The target is the chaperone NapD from Xanthomonadales.

Target sequence: MGLRRLGIPDDRRATGCAVVNWHIASLVVRCHPDRTAALRAHFDRAPECCVRAAENGRLVLLVEGENEFLLADRFEAIRATPGVLAADLVHHEIDTDEVADDLHAP

Starting binder sequence: PPSRIFRYFNERFKGPAGQQLAIVLPKLAERRRRARRRGAAAAAEAEEEAELEREILQLLRQL

Modelled complex:
């Protein structure tokens, strides 16, 4: 039924509640202005990122994942994309919420 | 404890628009975190998210 989909690599820690870390990073990607629309279309098709804004040679992307290695892999894929001149991190956050469905806003 | 946030200060983003992006983008990420936990996006959350995206577009114009 509803198995915990936490992707915990070590099953030896199945003594109860697992701590789930969720990583979100935001970045600005630079390209030549005339490539902005093409790169936006490319990133819109890519499963590793979410385009939030794109204009005049700059794109804002969010990358999410269950661990920092997945984020690093996705970041490198973005940097390696043809037409990308730079990809710079703006922020990175780690969500360690153990009270998933009962979270109250601060 | 709450989420830990690391903001990166880059020479390419030293101006006011870059500094404001470092404030706005965590807000957008927080909206997505809430939507993921609740499963379904409420219409009010979608409107707030769209407003943040419009703000980001204006900030990109200033970079």
């Amino acid at each position: 039924m509803g198995l915990r989909r936490l992707g915990i690599p070590d099953d030896r820690r199945a003594t109860g509640c697992a701590v789930v870390n969720w990583h979100i990073a935001s970045l600005v990607v630079r390209c030549h202005p005339d490539r902005t629309a093409a790169l936006r279309a490319h990133f819109d098709r890519a499963p590793e990122c979410c385009v939030r804004a794109a204009e005049n040679g700059r794109l804002v992307l969010l990358v999410e994942g269950e661990n920092e290695f997945l984020l690093a892999d996705r970041f490198e894929a973005i940097r390696a994309t043809p037409g990308v001149l730079a990809a710079d991190l703006v922020h990175h956050e780690i969500d360690t919420d153990e009270v998933a469905d009962d979270l109250h806003a601060p | 404890p709450p989420s830990r946030i690391f903001r990166y200060f880059n020479e390419r983003f030293k101006g006011p628009a870059g500094q404001q992006l470092a404030i706005v983008l965590p807000k957008l990420a927080e909206r997505r975190r809430r939507a993921r936990r609740r499963g379904a996006a409420a219409a009010a959350e979608a409107e707030e998210e769209a407003e943040l995206e419009r703000e980001i577009l204006q900030l990109l114009r200033q970079l």

Every structure and binding outcome here comes from prediction, and none from measurement.

## Positions 13 and 29

What happens if we change the binder's F to I at position 13 and A to Y at position 29? The design is predicted to bind more weakly. Originally, loop residue F13 rests against target V28 and D88, and A29, in the first helix, against target I24. Tyrosine may be too bulky there, but the new pose is too uncertain to tell.

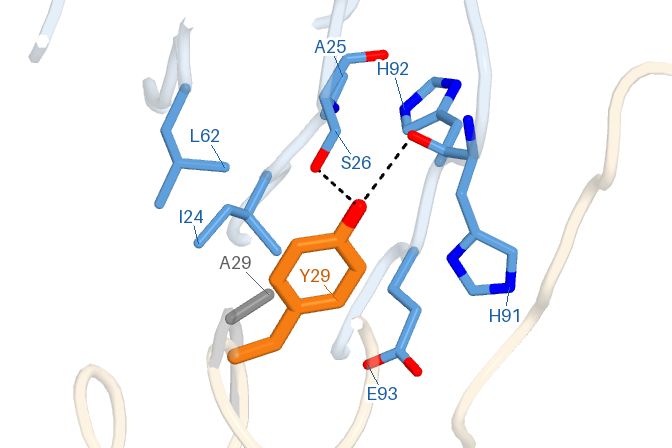
A to Y at position 29, near target I24, S26 and H91, with the old side chain gray, the new one orange and target residues blue. Throughout, dashed lines are the polar contacts of just the one model drawn; the text goes by what most predictions agree on, which may be fewer bonds.

## Positions 49 and 53

Back on the starting binder, what about E to I at position 49 and E to Y at position 53? This is expected to be a weaker binder. Both glutamates, in the second helix, form salt bridges with target R52. Removing both charges may hurt, though no reliable pose emerges.

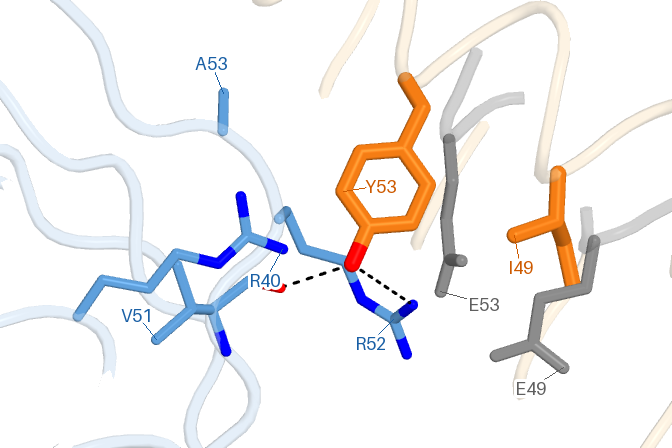
E to I at position 49 and E to Y at position 53, near target R52 and A53.

## Positions 13, 25 and 49

How do F to L at position 13, L to H at position 25 and E to P at position 49 fare? The design is predicted to bind far more weakly, and its placement is uncertain. Polar histidine may suit target S26, V60 and V90 less well than L25 does, while proline removes a salt bridge and could disrupt the second helix.

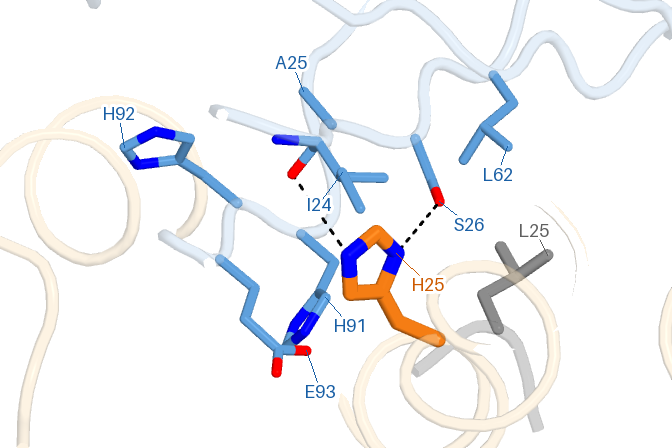
L to H at position 25, near target I24, S26 and L62.

## Positions 3 and 6

What if the binder's strand takes S to Y at position 3 and F to Y at position 6? The design is predicted to bind more tightly and, with both edits, becomes the current lead. Y3 trades a hydrogen bond to target D95 for packing against target E93, perhaps covering more surface. Y6 keeps the backbone bond to target H92 but loses its packing on H92 and I94, so its contacts explain no gain.

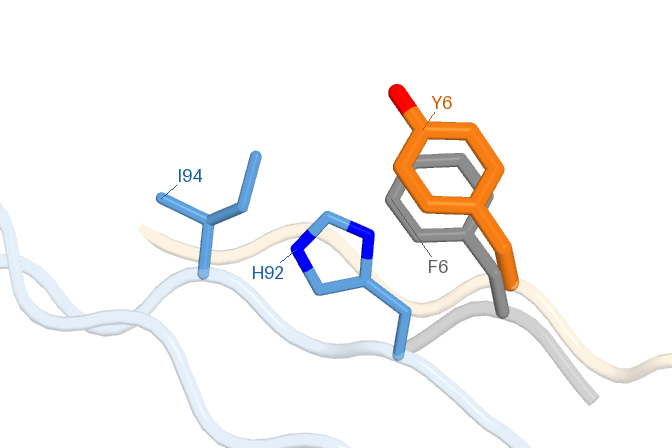
F to Y at position 6, beside target H92 and I94.

## Positions 57 and 61

Where do L to M at position 57 and R to Q at position 61 take us? To a design expected to be a weaker binder than the current lead. In the second helix, M57 adds target A54 to its neighbours, but neutral Q61 loses the salt bridge to target E55, which may matter more.

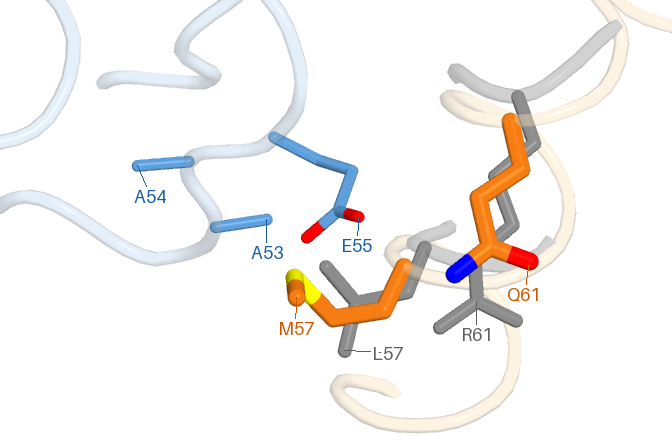
L to M at position 57 and R to Q at position 61, beside target A53, A54 and E55.

## Positions 7 and 29

How about R to N at position 7 and A to V at position 29? The design is expected to be a stronger binder, and both edits join the current lead. Where R7 only grazes the target, N7 hydrogen-bonds to its H91. V29 adds target S26, H91 and E93 to alanine's contact with I24, apparently filling spare room. Either edit could be responsible.

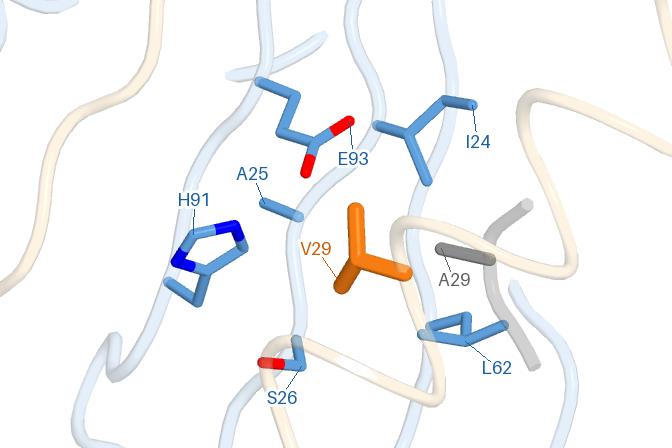
A to V at position 29, among target I24, S26, H91 and E93.

## Positions 1, 2 and 22

What follows from P to G at position 1, P to R at position 2 and A to H at position 22? The design is predicted to bind more tightly, so the current lead takes all three. R2 keeps the backbone bond to target T96 and reaches its acidic tail, hydrogen-bonding to D101's backbone and forming a salt bridge with D102. H22 settles against target V90, which alanine only brushes. Position 1 has no lasting contact either way.

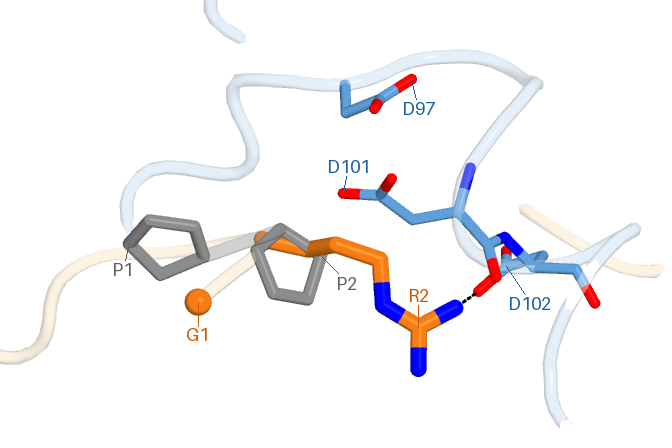
P to G at position 1 and P to R at position 2, near target D97, D101 and D102.

## Positions 12 and 61

What do R to V at position 12 and R to K at position 61 do? They give a design predicted to bind more weakly. V12 escapes the like charge of target R30 but gives up a salt bridge with target D88. K61, though positive, loses the bridge to target E55, suggesting that arginine's reach and shape matter.

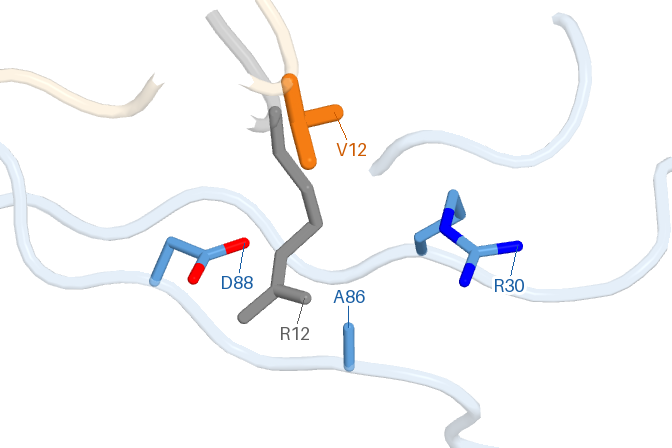
R to V at position 12, near target R30, A86 and D88.

## Positions 29 and 61

And V to T at position 29 with R to E at position 61? This is expected to be a much weaker binder. T29, similar in shape but more polar, loses contact with target S26. E61 replaces the salt bridge with a negative charge beside target E55, a likely source of repulsion.

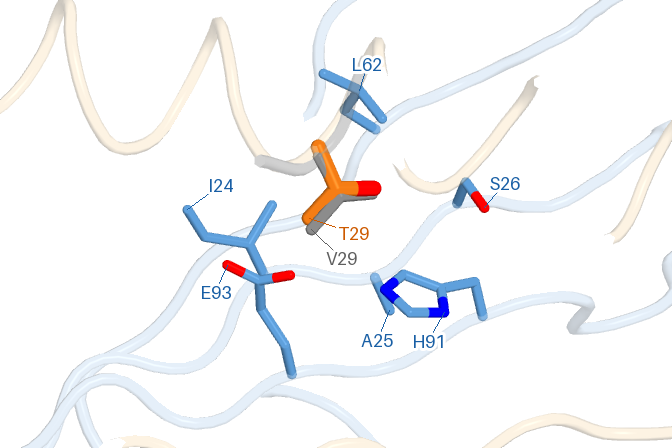
V to T at position 29, among target I24, S26, H91 and E93.

## Positions 36 and 60

What comes of R to N at position 36 and L to Y at position 60? The design is predicted to bind more weakly. N36, in the first helix, exchanges packing on target W22 for a hydrogen bond to target E64. Y60 leaves target A53, E55 and V60 for V28, V29 and R30, and binder L25 also loses target V60. The ring may not fit leucine's place.

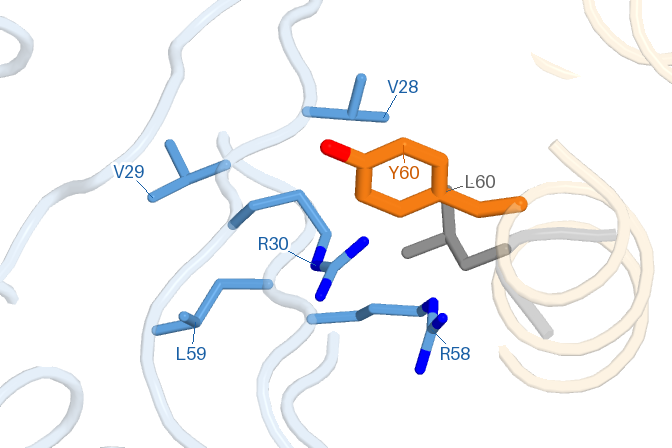
L to Y at position 60, near target V28, R30 and R58, with the old binder laid onto the new pose.

## Positions 29 and 36

How does the target take V to I at position 29 and R to Y at position 36? The design is expected to be a far weaker binder. I29 keeps target I24 and gains L62 but loses S26, H91 and E93, so one extra carbon may be too much. Y36 leaves target W22 and finds no steady partner.

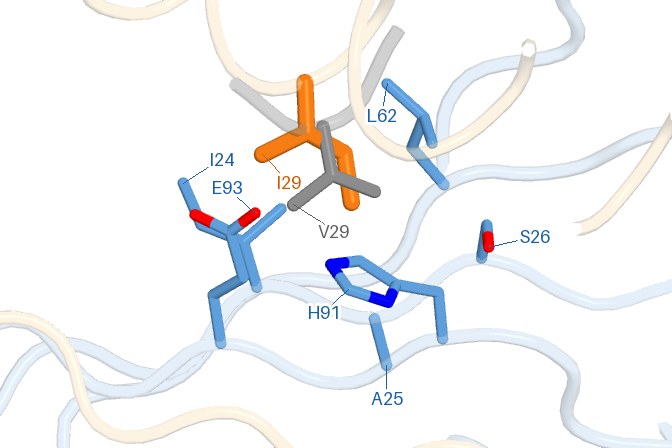
V to I at position 29, near target I24, S26 and L62.

## Positions 10, 36 and 57

What about N to F at position 10, R to L at position 36 and L to F at position 57? The design is predicted to bind much more weakly. F10 gains packing on target D88, L36 adds target I24 to W22, and F57 moves from target A53 to E55. These contacts hardly explain the drop, though binder Y6, Y8 and H22 each lose a contact, hinting at a shifted fit.

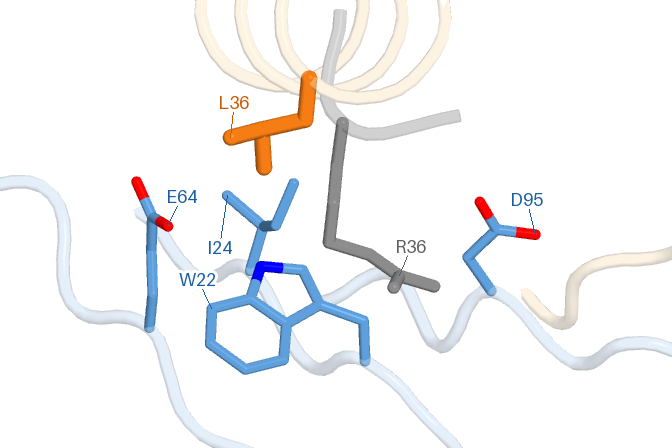
R to L at position 36, near target W22, I24, E64 and D95.

## Positions 53 and 57

What if we make E to A at position 53 and L to V at position 57? The design is predicted to bind about as tightly, and the current lead stays. E53 by now only skims target R52, so there is probably little to lose, while V57 swaps target A53 for E55.

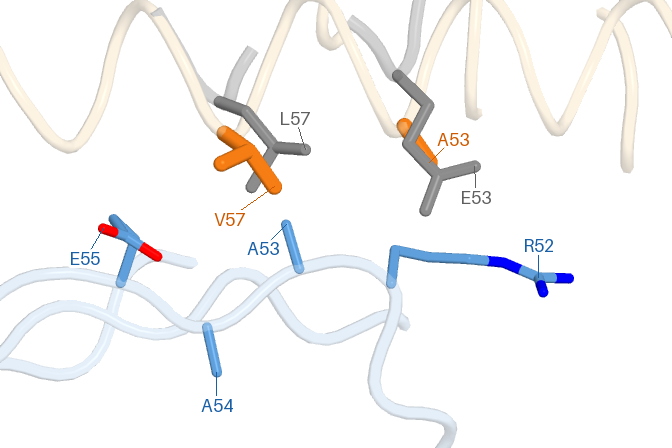
E to A at position 53 and L to V at position 57, near target R52, A53 and E55.

## Positions 2 and 8

How does the strand respond to R to Q at position 2 and Y to W at position 8? The design is expected to be a weaker binder. Both backbone bonds survive, but Q2 lets go of target D101 and D102. W8, lacking tyrosine's hydroxyl, loses hydrogen bonds to target L6 and H92, along with packing on I8 and V90.

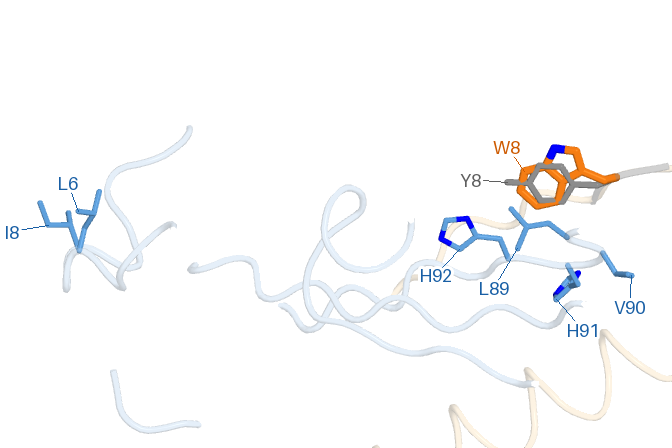
Y to W at position 8, near target L6, I8, V90 and H92.

## Positions 37 and 60

Where do R to M at position 37 and L to M at position 60 leave us? With a design predicted to bind far more weakly. Uncharged M37, in the first helix, loses the salt bridge to target D95. M60 stays on target R58 and V60 but trades A53 and E55 for L59, perhaps fitting less snugly than branched leucine.

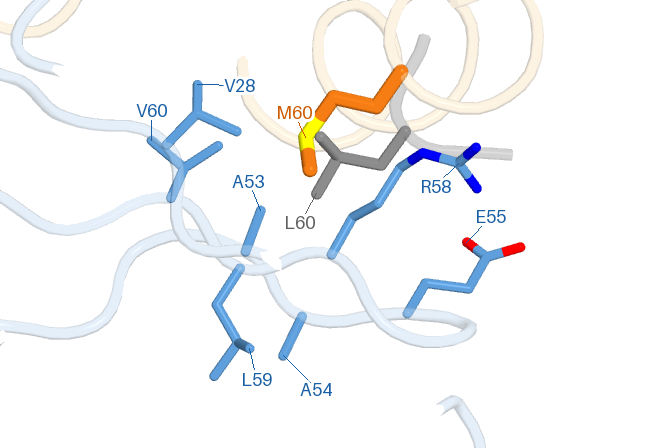
L to M at position 60, near target A53, R58, L59 and V60.

## Positions 10 and 13

What happens with N to P at position 10 and F to L at position 13? The design is predicted to bind more tightly and becomes the current lead. P10 lies against target D88, which asparagine scarcely reaches, and may stiffen the loop. L13 loses D88 and only grazes target V28 and V90, so phenylalanine's packing seems dispensable here.

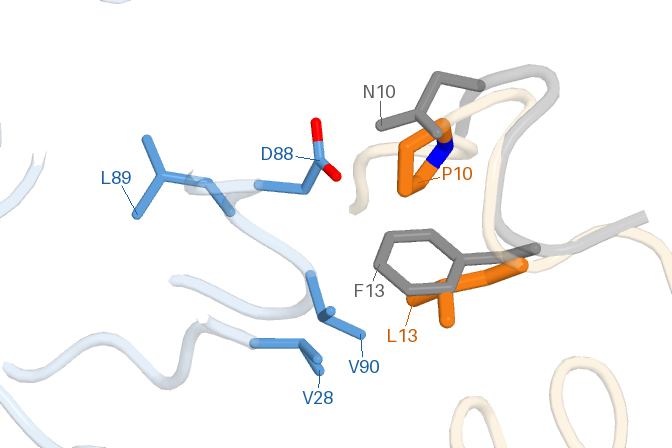
N to P at position 10 and F to L at position 13, near target V28, D88 and V90.

## What NapD wants

That design is the best overall, with a confidently modelled interface, and is expected to be a far stronger binder than the start.

Final binder sequence: GRYRIYNYFPERLKGPAGQQLHIVLPKLVERRRRARRRGAAAAAEAEEEAELEREILQLLRQL

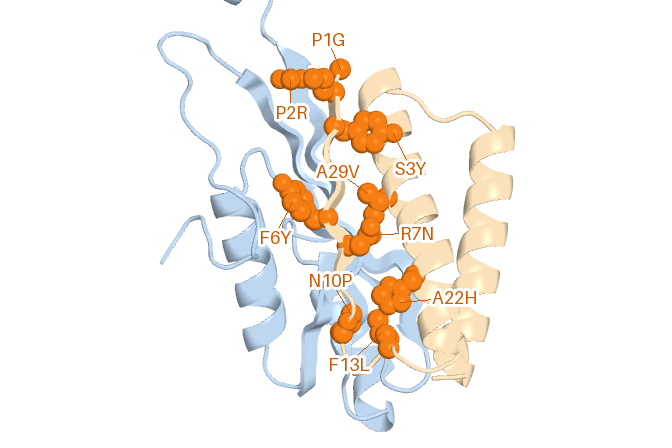
The final complex, with the target pale blue, the binder pale orange and side chains that differ from the start as orange spheres.

The predictions favor a binder strand whose positions 2, 4, 6 and 8 pair with the backbone of target T96, I94, H92 and V90. They keep tyrosines at binder positions 3, 6 and 8, a hydrogen-bonding asparagine at 7 and proline in the loop at 10. On the helices, they favor leucines at 25 and 60 against target V60, valine at 29 against target I24, histidine at 22 against target V90, and arginine at 36 against target W22.

They also favor binder arginines facing the target's acids: R12 with D88, R32 with E64, R33 with E93, R37 with D95 and D97, and R61 with E55. Binder E49 answers target R52, while positions 53 and 57 tolerate smaller side chains.

Since edits always come in groups, individual preferences remain inferences. The predictions argue against removing those salt bridges, placing an acid beside target E55, putting anything larger or more polar than valine at binder position 29, or replacing the leucines at 25 and 60.